Biochemist: What is the target, and how does the starting design sit on it?

The target, an actinomycete AraC effector-binding domain-containing protein: MPITEFLQKPLPALRLAARTVTVRDWSEVGEAVGAAFDHIAGIIGDTPGTLHAPVASYSWTADGLRIVVGYVYEGEACGGVEIAELPEESHALCTAHYGPVSGIAESWQALHAELEARGLRPGGPSRELYLRAESEDQHDWVTELQQPVIPAD

The starting design, a 91-residue minibinder: MKETAKSLVKIAKQVVKYLEEDDREKVQKFVKALLKKIKIIEEMLEQGASDKELKKEVEEVVEFLNLNMPYTMLALAKAFEELAKNKKKKQ

This is the structural model for those sequences.
């Protein structure tokens, strides 16, 4: 059995070139997130060094599952790309998922189990940081799962 | 507010759908708690509850889902895996 490593660390505040989507039908999530990244990249990608630290932040609203999709970005809002701010988080429990995102459920399960074993509970939106996402078949992908946490009770 | 509540119930049932076959005790505890909250909203809609009452209950369900966000991420990951498999079969 591989040993999954977990790291508790702060998350910095992030300024994103972003698109926020609210998903009401889960069959469309992958396409919606992918299209959001493609849209942003199509607008800011001609500027060298601007397509780094891709991130998705997940939370619930009354309207559905809200996903903030973006790249860390220091430029101005333009062309249907908004500026979004993700807050700093004092503590997050993090783990790496290797390979296709179709297998990411086991990594989220492992993170949730470790969170409970440490006496923690979720304290903010869940994040996926796509550290490496080059191949179309995703064999070389590395995704960091980041769950802000607070002490249980 | 009625349409928001109906939409939330529909989306929350998708979380239930992707977790109901999971045999882990803590996952099923979460599923049962979510189902109870869904039923409360459904009964309020049937009984003609006011927009103020519906908004309060919708906000409580949203808070519950956010306090349990890793279960949402688990359900989402299972949904994504299932849908990717179905698309490949049809190709």
């Amino acid at each position: 059995m591989p040993i999954t490593e977990f790291l508790q660390k702060p998350l910095p505040a992030l300024r994103l070139a972003a698109r926020t989507v609210t998903v009401r039908d889960w069959s469309e999530v992958g396409e919606a997130v992918g299209a959001a990244f493609d849209h942003i990249a199509g607008i800011i990608g001609d500027t060298p060094g601007t397509l780094h630290a891709p991130v998705a932040s997940y939370s619930w609203t009354a309207d559905g599952l809200r996903i903030v999709v973006g790249y860390v970005y220091e430029g101005e809002a333009c062309g249907g790309v908004e500026i979004a701010e993700l807050p700093e988080e004092s503590h997050a429990l993090c783990t790496a998922h290797y390979g296709p995102v179709s297998g990411i459920a086991e990594s989220w399960q492992a993170l949730h189990a470790e969170l409970e074993a440490r006496g923690l509970r979720p304290g903010g939106p869940s994040r996926e940081l796509y550290l490496r996402a080059e191949s179309e078949d995703q064999h070389d992908w590395v995704t960091e799962l980041q769950q802000p946490v607070i002490p249980a009770d | 507010m009625k349409e928001t509540a109906k939409s939330l119930v529909k989306i929350a049932k998708q979380v239930v759908k992707y977790l109901e076959e999971d045999d882990r005790e803590k996952v099923q505890k979460f599923v049962k708690a979510l189902l109870k909250k869904i039923k409360i909203i459904e009964e309020m809609l049937e009984q003609g509850a006011s927009d103020k009452e519906l908004k309060k209950e919708v906000e409580e369900v949203v808070e519950f889902l956010n306090l349990n966000m890793p279960y949402t991420m688990l359900a989402l990951a299972k949904a994504f895996e299932e849908l990717a498999k179905n698309k490949k079969k049809k190709q």

Structural biologist: The binder's fourth helix lies across target Trp26, Tyr58, Trp108 and His112, while its first and third helices meet the target around Trp60 and Ala62. All structures and binding outcomes here are computed predictions, not measurements.

Biochemist: With this design as the baseline, take Tyr18→Phe + Met69→Leu. Tyr18 grazes target Trp26, and Met69 lies against target Tyr58, Ser59 and Trp60. True or false: predicted binding weakens.

Structural biologist: False; it is about the same, so the baseline stays. Phe18 rests on target Trp26 and Leu69 shifts to target Pro125, perhaps an even exchange of hydrophobic contacts.

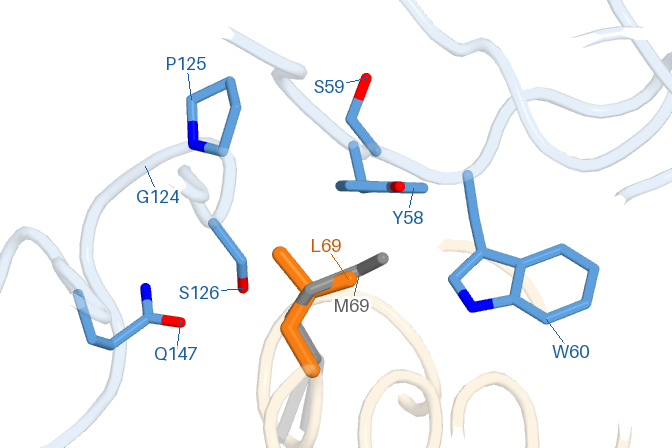
Met69→Leu near target Tyr58, Trp60 and Pro125, with the old side chain gray, the new one orange and target residues blue. Dashes in these pictures mark polar contacts in a single prediction; only those that persist from model to model count as bonds in the text.

Biochemist: Leu8 touches target Trp60, and Val62 sits against target Trp60, Thr61 and Ala62. Does Leu8→Val + Val62→Met improve predicted binding?

Structural biologist: No, it makes it far worse. Val8 no longer reaches target Trp60, while Met62 keeps valine's partners. Lost packing or crowding by the longer methionine could be responsible.

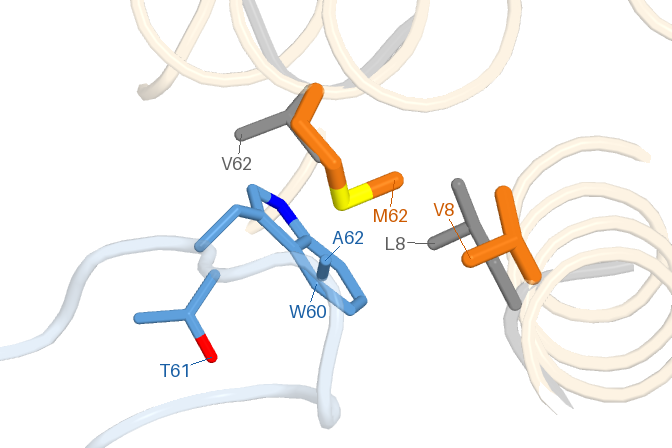
Leu8→Val + Val62→Met beside target Trp60, Thr61 and Ala62.

Biochemist: Leu74 contacts target Ala105, and Glu81 target Ser102. True or false: Leu74→Tyr + Glu81→Leu would cost binding.

Structural biologist: False; predicted binding holds about level. Tyr74 adds packing on target Gln109 and a hydrogen bond to target Glu106, and Leu81 stays on target Ser102. The extra contacts bring no evident gain.

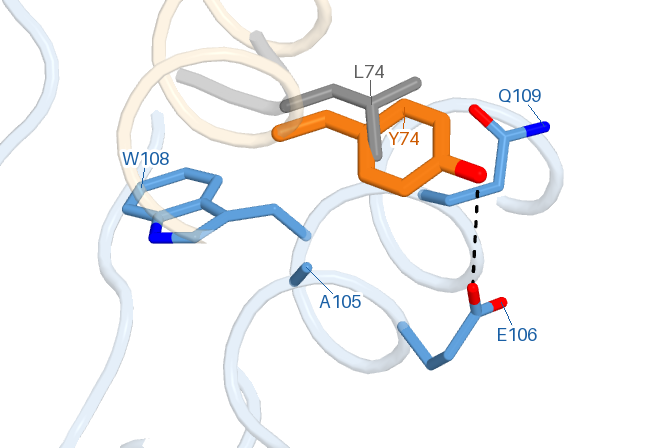
Leu74→Tyr near target Ala105, Glu106 and Gln109.

Biochemist: Gln14 hydrogen-bonds to the backbone of target Trp26, and Leu83 touches target Ser27. Is Gln14→His + Leu83→Met an improvement or a regression?

Structural biologist: Neither; it is modelled on par. His14 trades that bond for packing against target Asp25 and Trp26, and Met83 keeps leucine's partner, so the bond seems dispensable.

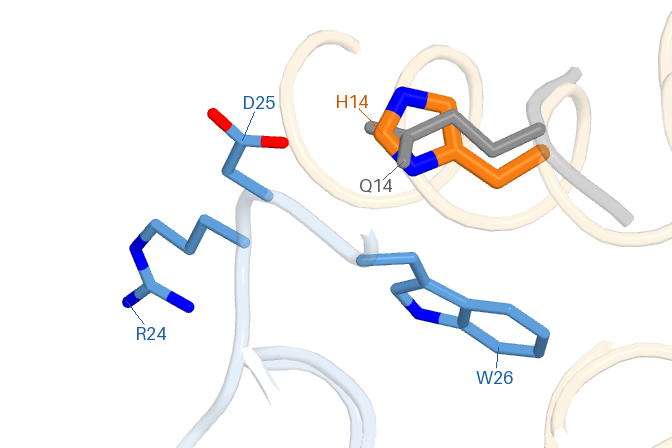
Gln14→His beside target Asp25 and Trp26.

Biochemist: Tyr18 only brushes target Trp26, and loop residue Asp22 has no steady partner. Should Tyr18→Asn + Asp22→Asn go into affinity maturation?

Structural biologist: Yes; predicted binding improves, and this variant becomes the baseline. Asn18 hydrogen-bonds to target Trp26 and Asn22 to target Gln109, although binder Lys26 loses its salt bridge to target Glu116. Small amides, which both donate and accept hydrogen bonds, seem to suit these spots, but the credit can't be divided.

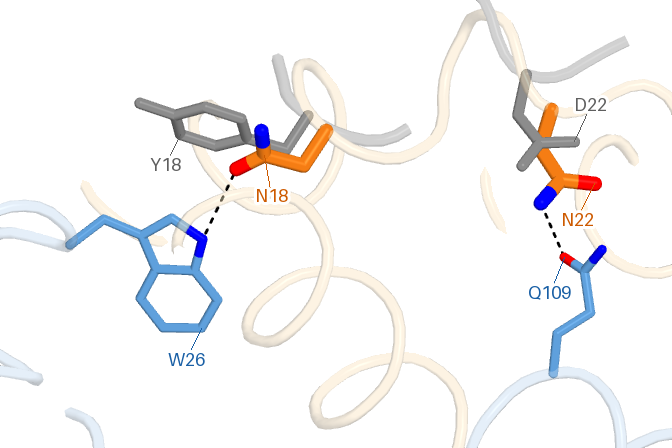
Tyr18→Asn + Asp22→Asn with target Trp26 and Gln109.

Biochemist: Met69 lies along target Tyr58 through Trp60, and Ala75 just reaches target Trp26. Against the new baseline, does Met69→Glu + Ala75→Gln bind better?

Structural biologist: No, predicted binding falls sharply. Glu69 hydrogen-bonds to target Ser126 but leaves target Ser59 and Trp60. Gln75 presses on target Trp26, which binder Val15 no longer touches. Burying a charge may be costly, or glutamine may disturb the packing.

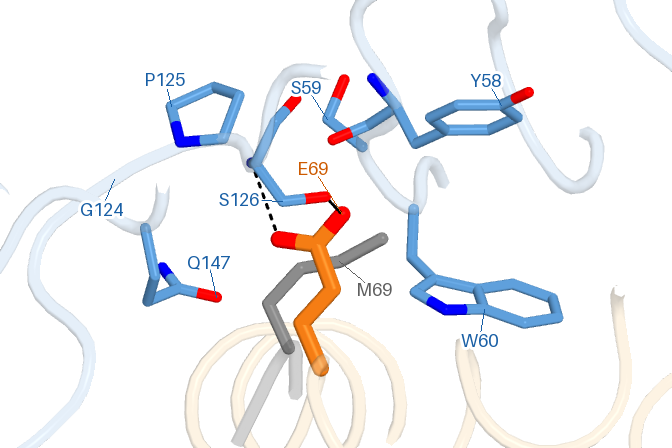
Met69→Glu near target Tyr58, Trp60 and Ser126.

Biochemist: Pro70 meets target His112, Pro122 and Gln147; Leu76 meets target Trp26, Val29 and Tyr58. True or false: Pro70→Tyr + Leu76→Trp binds less well than the baseline.

Structural biologist: True, far less well in the prediction. Tyr70 lies on target Trp108 and His112, Trp76 keeps leucine's partners, and binder Asn22 loses its hydrogen bond. The large rings may shift the fourth helix.

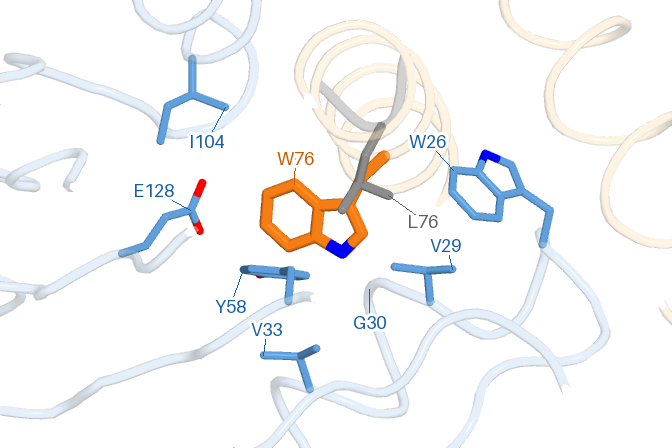
Leu76→Trp among target Trp26, Val29 and Tyr58.

Biochemist: Val15 touches target Trp26 and Trp60, and Val62 the target stretch from Trp60 to Ala62. Does Val15→Phe + Val62→His improve binding?

Structural biologist: No, it is predicted to be much worse. Both keep their partners, and His62 hydrogen-bonds to the backbone of target Thr61. But binder Thr4 and Val58 lose target Ala62, suggesting that the added bulk pushes that loop away.

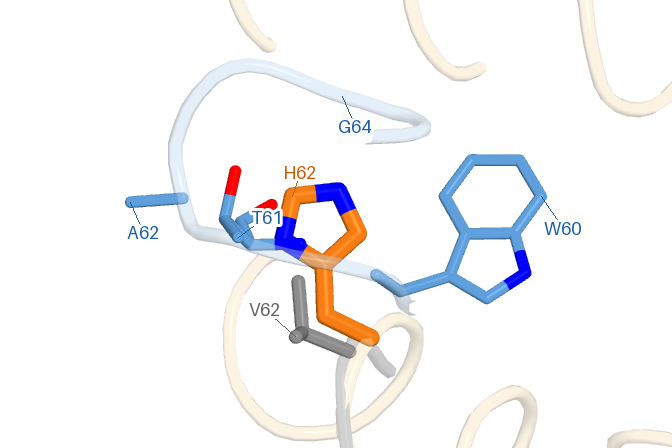
Val62→His beside target Trp60, Thr61 and Ala62.

Biochemist: Val62 sits by target Trp60, and Ala75 skims target Trp26. True or false: Val62→Gln + Ala75→Tyr would cost binding.

Structural biologist: True, the predicted loss is large. No reliable bound arrangement emerges, so contacts can't explain it. Both replacements add bulk where space may be short.

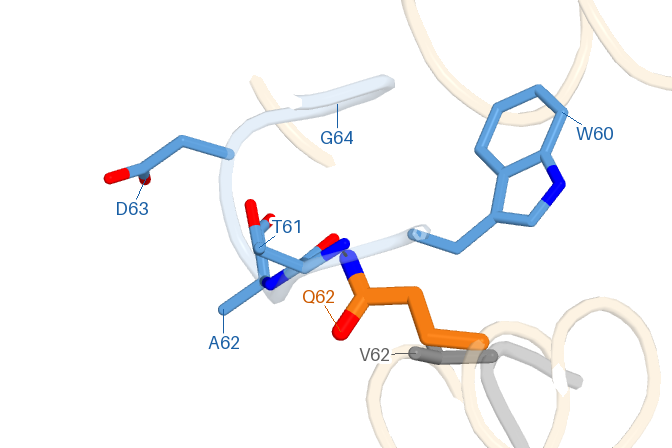
Val62→Gln near target Trp60, Thr61 and Ala62.

Biochemist: Ile11 contacts target Arg24, Trp26 and Trp60, and Asn66 hydrogen-bonds to the backbone of that Trp60. Is Ile11→Leu + Asn66→Tyr an improvement or a regression?

Structural biologist: A predicted regression. Leu11 exchanges target Trp26 for Gly64, and Tyr66 moves to target Ser59, Gly124 and Pro125, giving up the backbone bond. Looser contact with the tryptophans is a plausible cause.

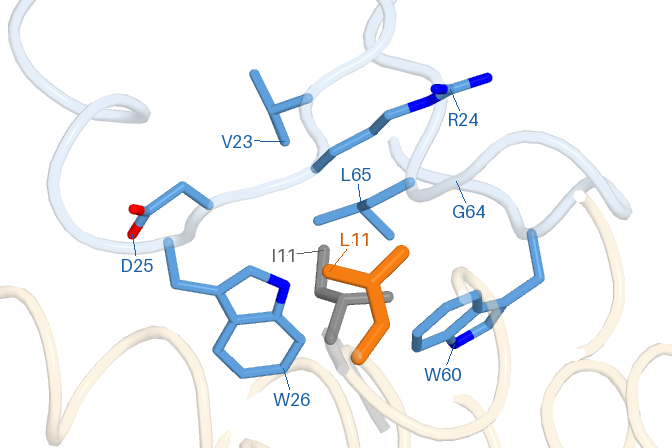
Ile11→Leu near target Arg24, Trp26, Trp60 and Gly64.

Biochemist: Ile11 touches both those tryptophans, and Met73 reaches target Tyr58, Trp108, Ser126 and Glu128. Should Ile11→Trp + Met73→Leu go forward?

Structural biologist: No; it seems to undermine predicted binding badly. Trp11 keeps its partners and adds target Gly64, while Leu73 misses target Glu128. Tryptophan may be too big, or branched leucine a poor fit.

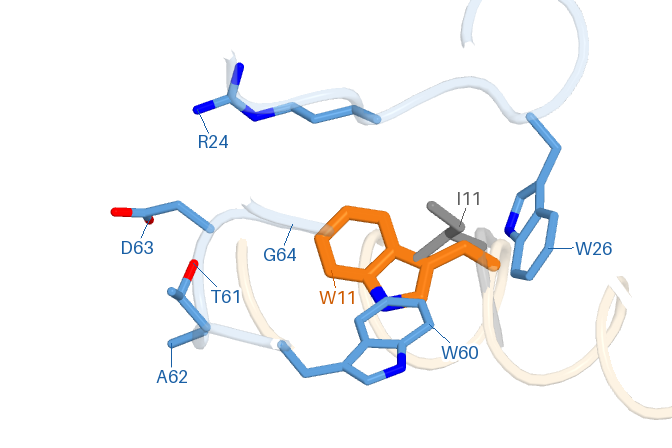
Ile11→Trp near target Arg24, Trp26, Trp60 and Gly64.

Biochemist: Thr4 touches target Ala62, and Met73 sits by target Tyr58 and Trp108. Compared with the baseline, does Thr4→Ile + Met73→Phe bind better?

Structural biologist: No, predicted binding is on a par. Ile4 stays on target Ala62. Phe73 also misses target Glu128, so that contact looks optional; its ring keeps the aromatic neighbors and adds target Ala105, apparently filling the space adequately.

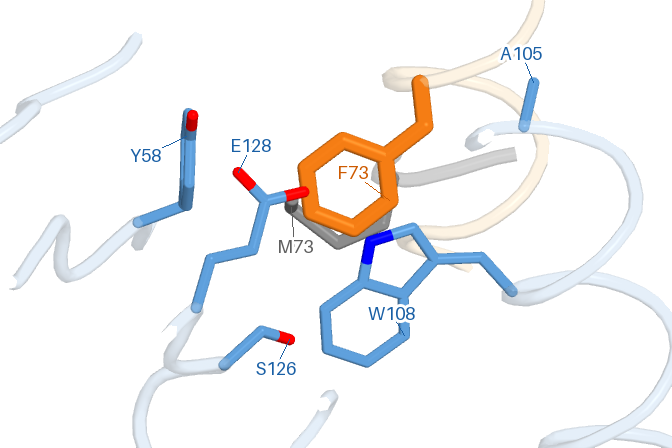
Met73→Phe among target Tyr58, Ala105, Trp108 and Ser126.

Biochemist: Consider Val62→Tyr + Met73→Ala, where valine meets target Trp60 through Ala62 and methionine meets target Tyr58 and Trp108. True or false: binding drops below the baseline.

Structural biologist: True, far below in the prediction, and no bound structure is dependable enough to read contacts from. Tyrosine might crowd its site, and alanine might leave a cavity.

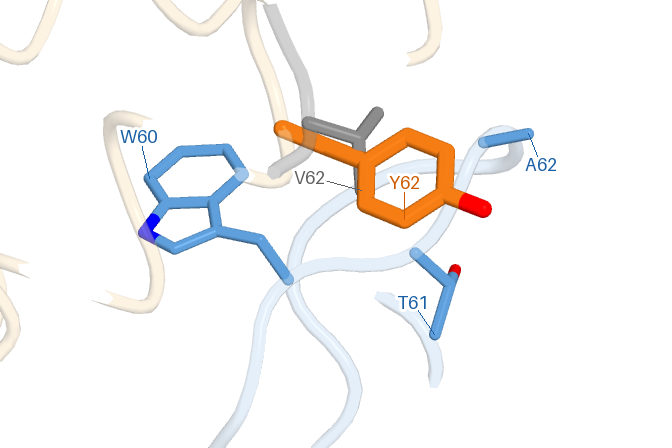
Val62→Tyr near target Trp60, Thr61 and Ala62.

Biochemist: Binder Arg24 rests on target Gln109 and Ala113. Thr72 touches target Trp26 and hydrogen-bonds to target Trp60. Does Arg24→Glu + Thr72→Gln improve binding?

Structural biologist: No, modelled binding is far worse. Glu24 makes only glancing contact, and Gln72 retains just packing on target Trp60. Repulsion from target Glu116 could contribute, as could losing threonine's fit between the tryptophans.

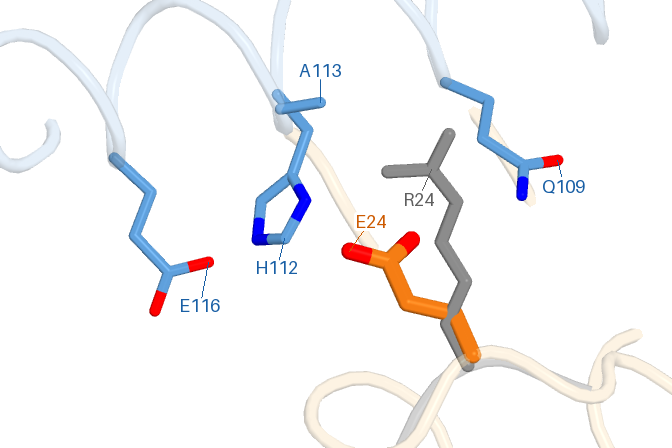
Arg24→Glu near target Gln109, His112, Ala113 and Glu116.

Biochemist: Met73 and Leu76 share target Tyr58, and reach target Trp108 and Val29 respectively. True or false: Met73→Ile + Leu76→Ala would cost binding.

Structural biologist: True, a great deal by prediction. Ile73 loses target Ser126 and Glu128, and Ala76 keeps only target Trp26. The shorter side chains probably underfill the hydrophobic center.

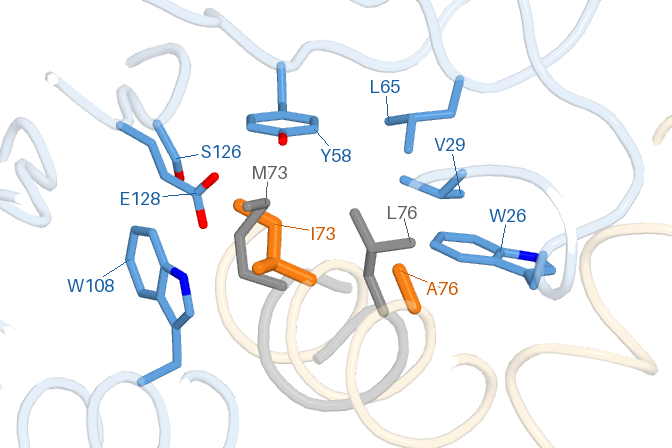
Met73→Ile + Leu76→Ala among target Trp26, Val29, Tyr58 and Trp108.

Biochemist: Asn66 bonds to the backbone of target Trp60, and Met73 extends to target Ser126 and Glu128. Is Asn66→Phe + Met73→Leu an improvement or a regression?

Structural biologist: A large predicted regression. Phe66 touches only target Gly124, and Leu73 only target Tyr58 and Trp108. The lost backbone bond and shorter reach may both matter.

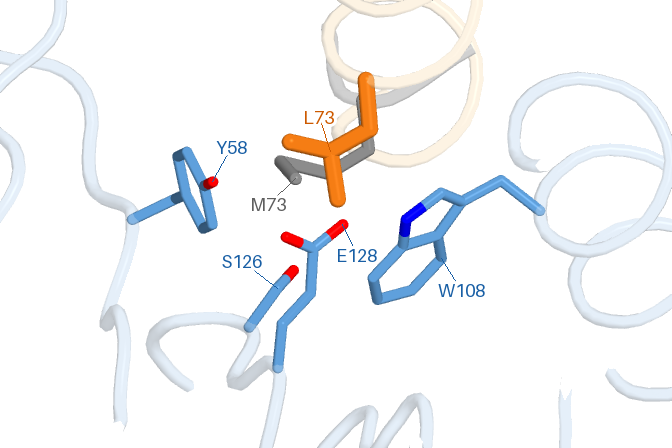
Met73→Leu near target Tyr58, Trp108, Ser126 and Glu128.

Biochemist: Binder Lys26 leans on target Glu116, and Pro70 on target His112, Pro122 and Gln147. Should Lys26→Ser + Pro70→Asp go into affinity maturation?

Structural biologist: Yes; it improves predicted binding and becomes the baseline. Ser26 hydrogen-bonds to target His112 and Glu116. Asp70 also bonds to that histidine and packs against target Leu115 and Pro122. Short polar side chains seem to suit this patch, though neither replacement is seen alone.

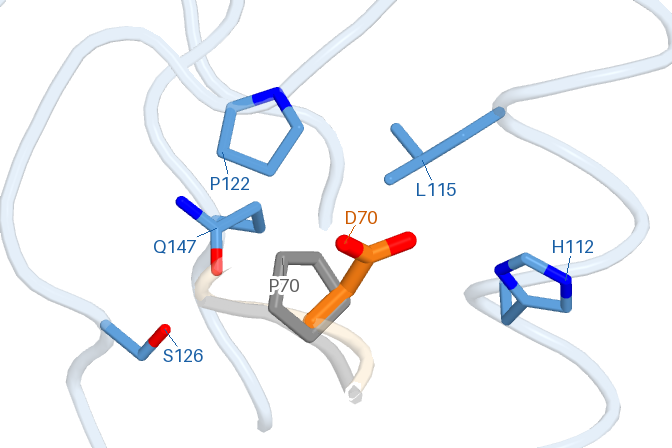
Pro70→Asp beside target His112, Leu115 and Pro122.

Biochemist: Which design comes out best overall?

Structural biologist: The one carrying Tyr18→Asn + Asp22→Asn + Lys26→Ser + Pro70→Asp. It is predicted to bind far better than the start, with a confidently modelled interface.

Its sequence: MKETAKSLVKIAKQVVKNLEENDRESVQKFVKALLKKIKIIEEMLEQGASDKELKKEVEEVVEFLNLNMDYTMLALAKAFEELAKNKKKKQ

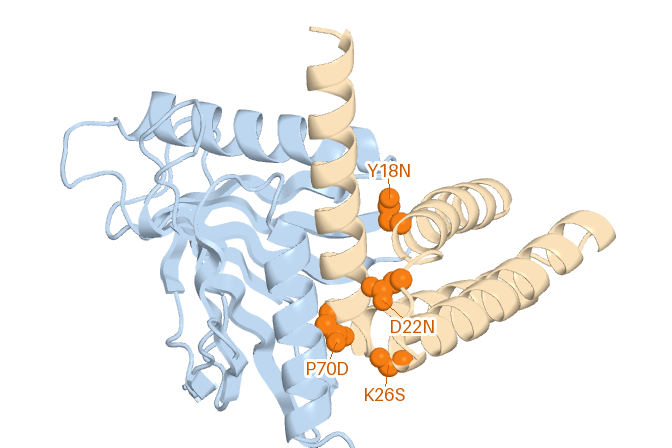
The final complex, with the target pale blue, the binder pale orange and side chains that differ from the start as orange spheres.

Biochemist: So what does this target want from a binder?

Structural biologist: The predictions favor a closely fitted, largely hydrophobic center. Binder Ile11, Val15, Val62 and Thr72 gather around target Trp60, with Asn66 bonding to its backbone. Methionine or phenylalanine at binder position 73 suits target Tyr58 and Trp108, and Leu76 covers target Trp26 and Val29. Around that center they favor short hydrogen-bonding side chains: binder Asn18, Asn22, Ser26 and Asp70, facing target Trp26, Gln109, Glu116 and His112.

They disfavor variants with extra bulk at binder positions 15, 62 or 75, aromatics at 66, leucine, isoleucine or alanine at 73, a much larger or smaller residue at 76, or glutamate at 24 or 69. Since the replacements all come in pairs, each warning about a single position remains an inference.